Side-chain substitutions at a nanobody interface with ribosomal protein bS6

A surface that mixes aliphatic and charged side chains poses a chemical problem: a binder must cover the nonpolar groups while compensating any polar groups that it deprives of water. The helices and loops of this site on the small ribosomal subunit protein bS6, from Eubacteriales, formed such a surface. All structures and binding outcomes described here were computed predictions, and none was measured.

The target sequence was: MNQYEIALVVSAQLTDEDRAAVVEQVKNYIVKYEGTIVEVEEWGKRRLAYEIRKQNEGYYYFIKAQSNPTMPVELEKNLRIMMETVLRYLIVREGE

The starting nanobody (VHH) was: EVQLVESGGGLVQAGGSLRLSCVASGITSLSPSMAWYRQPPGNERDWVATIHEDLILYADSVKGRFTVSRDNAKNTLYLQMNSLEPEDTATYYCWDSERRIWGQGTLVTVSS

Predicted complex (target, then binder):
């Protein structure tokens, strides 16, 4: 079992409810691929270091999960086809 | 070869409605992630709405007025546009997020 942190930058063009729905969908994928959600942090709206899809701001979420190594591979396949709503993502393996 | 063909655009009075269709050919099923974009005259293409599996999301400017749906049996994505405003005037494009392909676009003109 590995520990991962999934950083998400979600579009500011969405309503609050729709942003929450995007985050819930990402969490559902993590669980679908046999991950366990440990923690979800919401950092709110932040200025982006670079413009992404004509947006200079996005909402930051950090999800900590435990899983085997197949979860992040499968999750990324889904995240990259959600680019209209998930502007950026980064999956980092933590610890050992 | 997969192709996306939009239809249903035209001239409509403000307050009116239109239903756009995007028919996908060369595939057995629609991508789980499809979207509608629009390009107003003289402007950049803007995101309008996305359907990702059962998750349907809208740009704030159209939420409550536009509805996305799909018919997998017909490989067709729909955009129902209600309470149209002159600001909705644009060429509307269908986008397959998985295959990274665009349709040719369909022009919607909303007169006041």
């Amino acid at each position: 079992m590995n520990q991962y942190e999934i950083a998400l930058v979600v579009s500011a063009q969405l309503t609050d409810e729709d942003r929450a729905a995007v985050v819930e969908q990402v969490k559902n994928y993590i669980v679908k691929y046999e991950g366990t959600i440990v923690e979800v942090e919401e950092w709110g709206k932040r200025r982006l270091a670079y413009e992404i899809r004509k947006q200079n701001e996005g909402y930051y979420y950090f999800i900590k999960a435990q899983s085997n190594p197949t979860m992040p591979v499968e999750l990324e396949k889904n995240l990259r086809i959600m680019m209209e709503t998930v502007l950026r993502y980064l999956i980092v393996r933590e610890g050992e | 070869e997969v192709q996306l063909v939009e239809s249903g655009g035209g001239l409509v009075q403000a307050g009116g409605s239109l239903r756009l269709s995007c028919v996908a050919s060369g595939i057995t099923s629609l991508s789980p992630s499809m979207a509608w974009y629009r390009q107003p005259p003289g402007n950049e293409r803007d995101w309008v709405a996305t359907i990702h599996e059962d998750l349907i999301l809208y740009a704030d400017s159209v939420k409550g007025r536009f509805t996305v749906s799909r018919d997998n049996a017909k490989n067709t994505l729909y955009l129902q546009m209600n309470s149209l405003e002159p600001e909705d005037t644009a060429t509307y494009y269908c986008w397959d997020s998985e295959r990274r392909i665009w349709g040719q676009g369909t022009l919607v003109t909303v007169s006041s």

Residues were numbered sequentially along each chain, not by an antibody scheme. Initially, the binder's CDR2 lay against target residues from Leu14 to Tyr29, while its Ala35, Tyr37, Trp47, Trp95 and Ser97 surrounded target Glu84. Each round made substitutions in the best design so far and was judged against it; only improvements were carried forward.

1. A35D replaced a CDR1 alanine that rested against target Glu84. The variant was predicted to bind far worse, and no reliable complex emerged. The aspartate probably brought both crowding and a second negative charge to the enclosed glutamate.

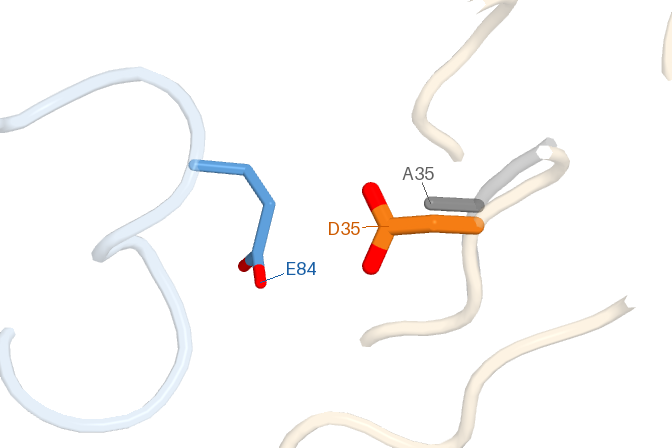
A35D is shown beside target Glu84, with the old side chain gray, the new one orange and the target blue. The close-ups each come from a single predicted structure, whose polar contacts are dashed; only those that persist from model to model count as bonds in the text.

2. L57K changed a CDR2 leucine that contacted target Leu14, Asp18 and Thr85. It scored below the starting design. The binder could not be placed with confidence, suggesting that the nearby aspartate did not compensate for putting a charge in a partly nonpolar patch.

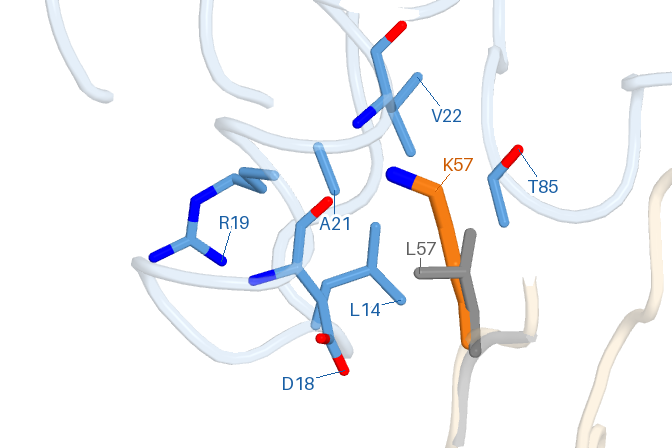
L57K is overlaid on the earlier pose, near target Leu14, Asp18, Val22 and Thr85.

3. L55K put lysine in place of the CDR2 leucine lying along target Ala21, Val22 and Gln25. This was predicted to diminish binding greatly. No dependable pose was found, plausibly because this helical face favored hydrocarbon and offered an ammonium group little in exchange for its water.

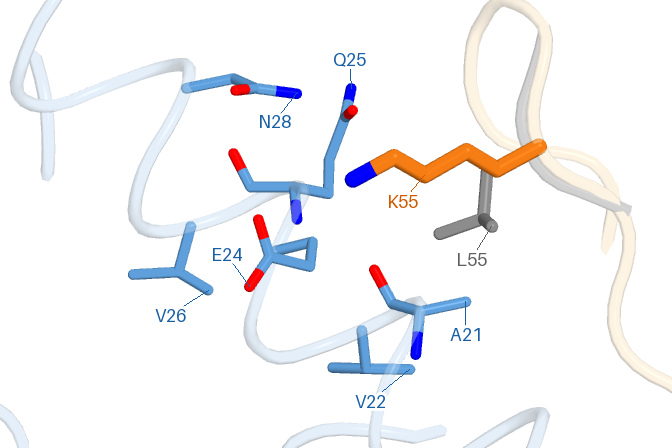
L55K is superimposed on the earlier pose beside target Ala21, Val22 and Gln25.

4. E53D and D54N altered CDR2, where Glu53 touched and hydrogen-bonded to target Tyr29 and Asp54 had no persistent partner. The pair scored above the starting design and was carried forward. Binder Asp53 kept the hydrogen bond, while Asn54 grazed target Gln25. A shorter, less flexible acid or the removal of a negative charge may have helped, but this round did not separate them.

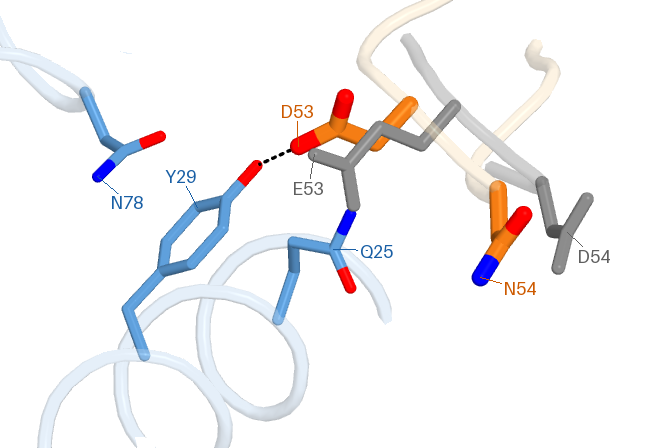
E53D and D54N are shown with target Gln25, Tyr29 and Asn78.

5. T50K exchanged a CDR2 threonine that sat against target Glu84. Predicted binding was far worse, and the model settled on no credible arrangement. Although lysine complemented the glutamate in charge, there was probably too little room for it.

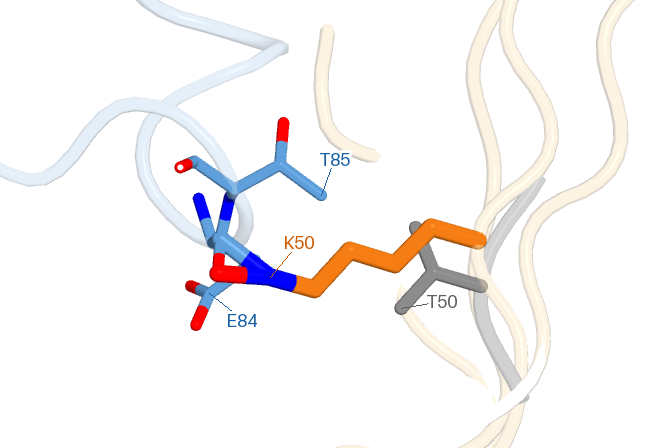
T50K appears beside target Glu84 and Thr85.

6. S97A removed the hydroxyl of a CDR3 serine that hydrogen-bonded to target Glu84. The variant scored about level with the best design so far and was not retained. Binder Ala97 now met target Ile81, while binder Glu98 lost its contact there. The hydrogen bond was apparently dispensable, or else offset by the new packing.

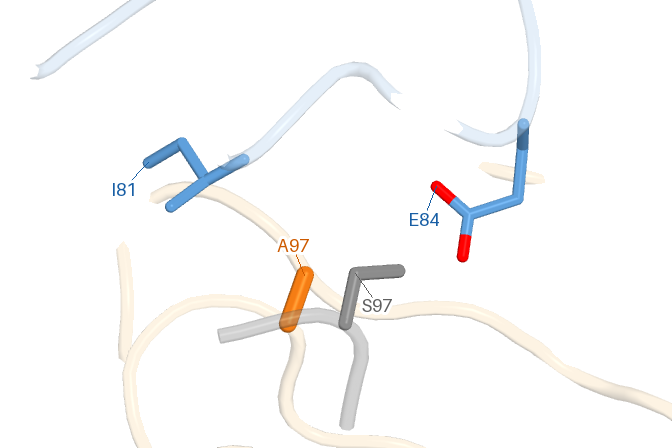
S97A is shown with target Ile81 and Glu84.

7. I56P introduced proline at a CDR2 position with no lasting target contact. It was predicted to boost binding and was kept. Pro56 made no steady contact either, but its surroundings shifted: binder Trp47 regained target Gln13 and Thr85, binder Leu57 traded target Leu14 for Val22, and binder Leu55 left that valine. Because proline restricts the backbone, it may have acted through the shape of the loop.

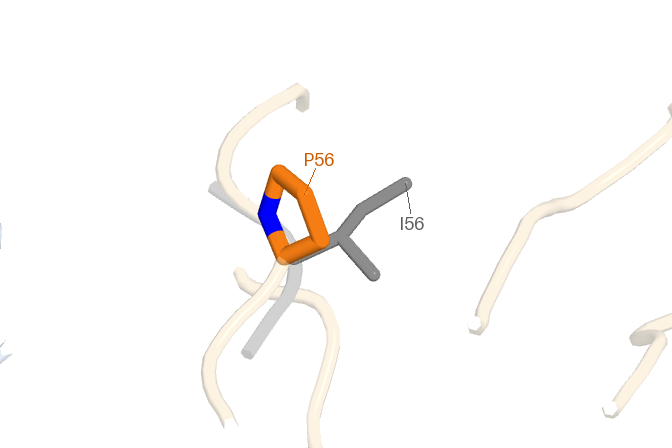
I56P is shown with no target residue close enough to draw.

8. L57R and S97D replaced the leucine touching target Asp18, Val22 and Thr85 and the serine bonded to target Glu84. The variant scored far below the best design so far. It adopted a different pose, in which binder Arg57 formed salt bridges with target Glu5 and Glu41, lay against Phe62 and approached the like-charged Lys64; binder Asp97 brushed target Tyr89 and Leu90. Either new charge could have disrupted the original interface, and the new salt bridges evidently did not make up for it.

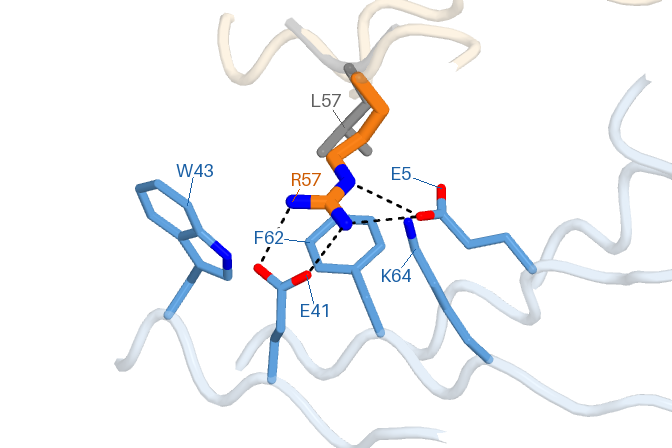
L57R is shown near target Glu5, Glu41, Phe62 and Lys64, with the old binder laid onto the new pose.

9. L55I and Y58L changed a leucine contacting target Ala21 and Gln25 and a tyrosine whose backbone hydrogen-bonded to target Asp18. Together they were predicted to diminish binding. Binder Leu58 preserved the backbone bond, but Ile55 reached only target Gln25. Binder His52 moved from target Thr85 toward Tyr29 and Ile81, and binder Ala35 and Glu44 lost target Glu84 and Lys54, respectively. Isoleucine may have fitted the helix less well, although neither substitution was tested alone.

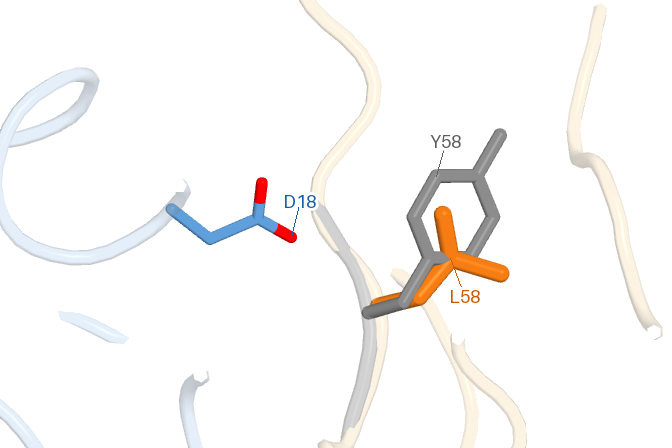
Y58L appears beside target Asp18.

10. H52Y enlarged a CDR2 histidine that by now touched target Met82 and hydrogen-bonded to Thr85 and, through its own backbone, Gln25. The variant was predicted to bind far worse. Yet Tyr52 lay against target Met82 and Thr85 and hydrogen-bonded to both backbones and to the threonine side chain. These contacts did not explain the loss.

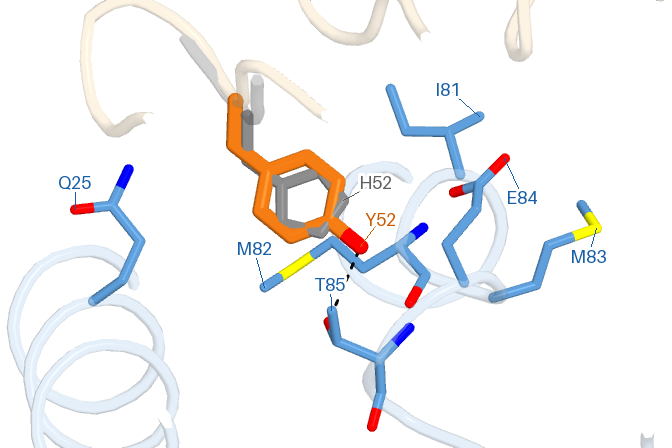
H52Y is shown among target Gln25, Ile81, Met82 and Thr85.

11. S33A and L55I altered a CDR1 serine that touched target Ile81 and hydrogen-bonded to its backbone, along with the leucine on target Ala21 and Gln25. This design scored far below the best so far and gave no trustworthy pose. The milder loss with L55I in round 9 suggested a role for the serine hydroxyl, without isolating it.

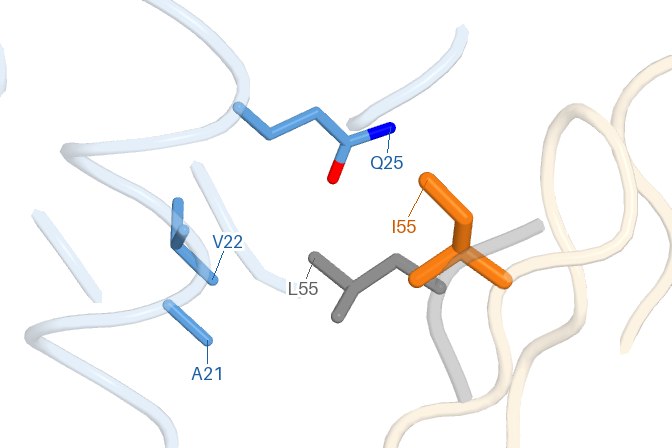
L55I is shown with target Ala21, Val22 and Gln25.

12. Y58T shortened the tyrosine whose backbone bonded to target Asp18. Predicted binding was essentially unchanged, and tyrosine stayed. Thr58 only skimmed target Gln13, Leu14 and Asp18, and binder Lys63 lost a salt bridge to target Glu17. Neither that bridge nor the aromatic ring appeared essential.

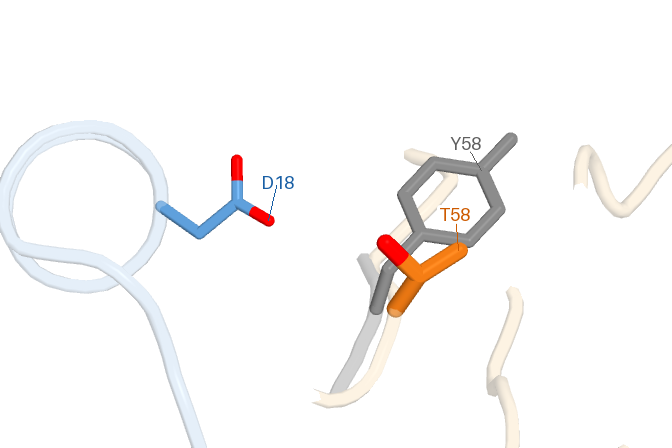
Y58T appears next to target Asp18.

13. T50H placed a ring where threonine now made only glancing contact with target Glu84. It was predicted to diminish binding sharply. His50 pressed against the glutamate, binder Trp47 lost target Gln13 and Thr85, and binder His52 exchanged target Thr85 for Tyr29 and Asn78. As with lysine, the added bulk probably disturbed a confined region.

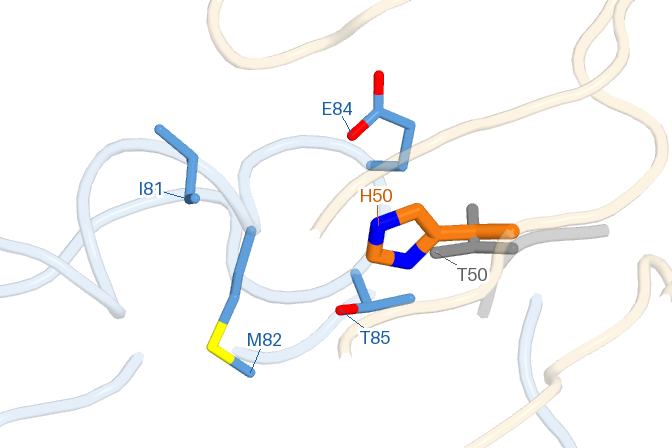
T50H is shown with target Ile81, Met82, Glu84 and Thr85.

14. H52L substituted leucine for the histidine contacting target Gln25, Met82 and Thr85. The result scored far below the best design so far. Leu52 retained only the packing against target Met82, and binder Ala35 lost target Glu84. Taken with the tyrosine variant, this suggested that the position needed both histidine's compact shape and its polarity.

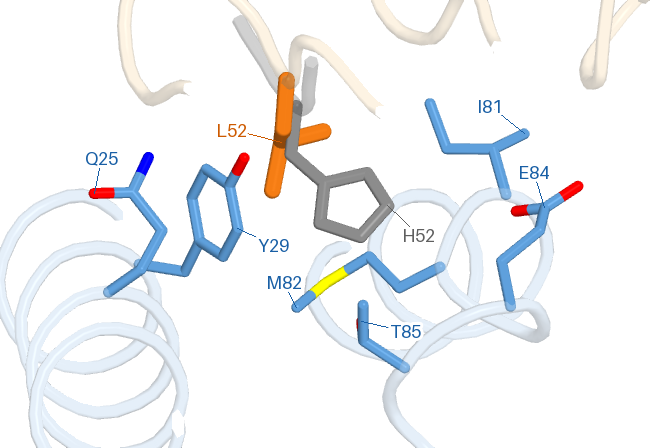
H52L is shown among target Gln25, Tyr29, Met82 and Thr85.

15. A35H and S97K enlarged two neighbors of target Glu84, the alanine that touched it and the serine that hydrogen-bonded to it. The binder was predicted to bind far worse, and its placement became uncertain. Crowding by either residue may have outweighed any attraction to the carboxylate.

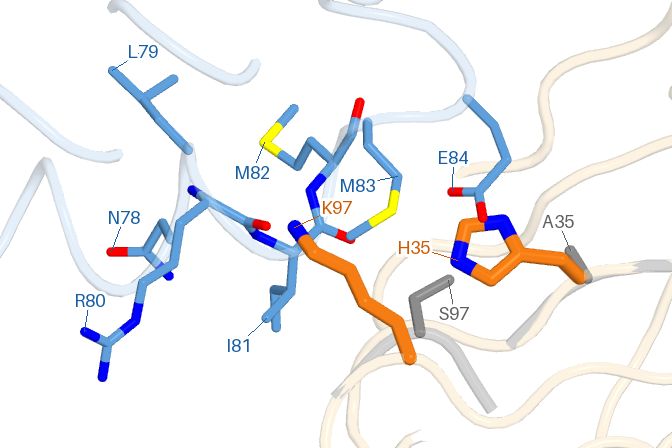
A35H and S97K are overlaid on the earlier pose near target Ile81, Met82 and Glu84.

16. S33F and T50E replaced the serine bonded to the backbone of target Ile81 and the threonine bordering target Glu84. They were predicted to diminish binding greatly, leaving no well-defined complex. Phenylalanine exchanged a hydroxyl for bulk, and glutamate brought like charges together; either could have been responsible.

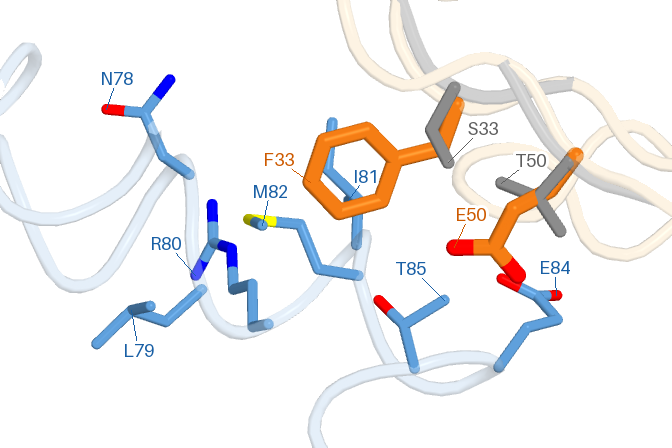
S33F and T50E are laid onto the earlier pose beside target Ile81, Glu84 and Thr85.

17. P32I and L57I changed a CDR1 proline resting on target Ile81 and the leucine against target Asp18, Val22 and Thr85. The variant was predicted to bind better and became the best design so far. Ile57 kept those partners and added target Leu14, whereas Ile32 only grazed target Asn78 and Ile81. Binder His52 traded its hydrogen bond to target Thr85 for bonds to Tyr29 and Asn78, while binder Ala35 and Trp47 lost target Glu84 and Gln13, respectively. Fuller nonpolar packing may have helped, but neither substitution could be credited alone, and the same histidine shift had accompanied a loss in round 13.

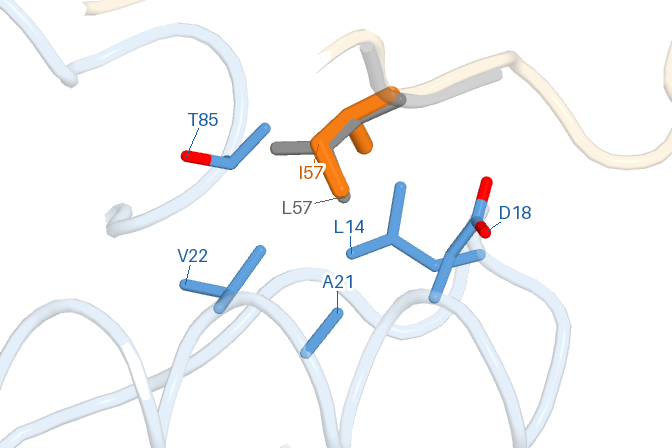
L57I is shown with target Leu14, Asp18, Val22 and Thr85.

18. T50S and D53E trimmed the threonine at the edge of target Glu84 and lengthened the aspartate that touched and hydrogen-bonded to target Tyr29. The pair scored below the best design so far. Ser50 remained marginal, and Glu53 kept the hydrogen bond without the packing. Binder His52 returned from target Tyr29 and Asn78 to Thr85, while binder Ile32 and Glu98 settled against target Ile81. Looser engagement of the tyrosine was a plausible cause, although the missing methyl group could also have mattered.

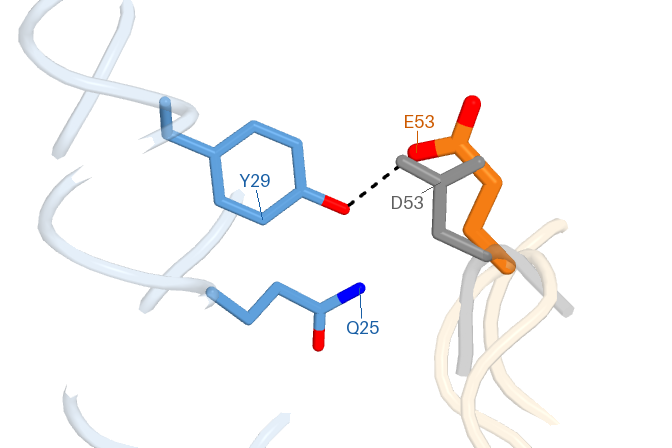
D53E appears with target Gln25 and Tyr29.

The best design overall came from round 17 and carried P32I, E53D, D54N, I56P and L57I. It was predicted to bind far better than the starting nanobody, with a confidently modelled interface.

Its sequence was: EVQLVESGGGLVQAGGSLRLSCVASGITSLSISMAWYRQPPGNERDWVATIHDNLPIYADSVKGRFTVSRDNAKNTLYLQMNSLEPEDTATYYCWDSERRIWGQGTLVTVSS

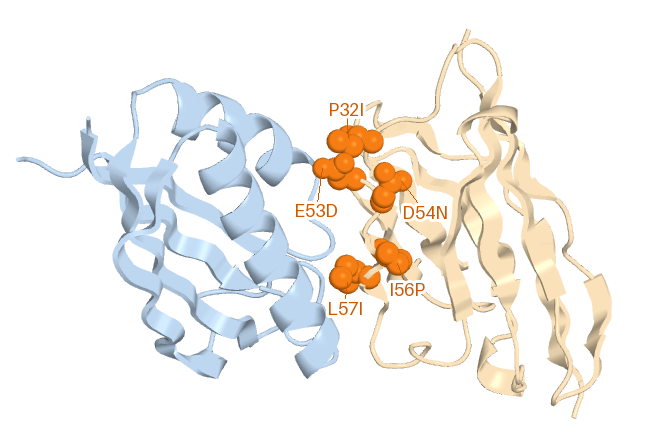
The final complex is shown with the target pale blue, the binder pale orange and the side chains that differ from the start as orange spheres.

The predictions favored a binder that met target Glu84 with neutral hydrogen-bond donors, supplied by Tyr37, Trp95 and Ser97, although alanine could replace the serine. They also favored small neighbors there, binder Ala35 and Thr50, and the best designs all kept Ser33 against the backbone of target Ile81. In the framework, which was never varied, Trp47 covered target Leu14, Glu84 and Thr85, while binder Asp46 and Lys63 formed salt bridges with target Lys54 and Asp18.

In CDR2, the preferred arrangement was histidine at 52, a short acid at 53 beside target Tyr29, proline at 56, and aliphatic side chains against the helix, leucine at 55 and isoleucine at 57. The gains involving binder positions 32, 53, 54 and 57 were seen only in pairs. The predictions disfavored positive charge at 55 or 57, tyrosine or leucine at 52, and bulky or charged side chains at the small positions around target Glu84, even when the charge looked complementary.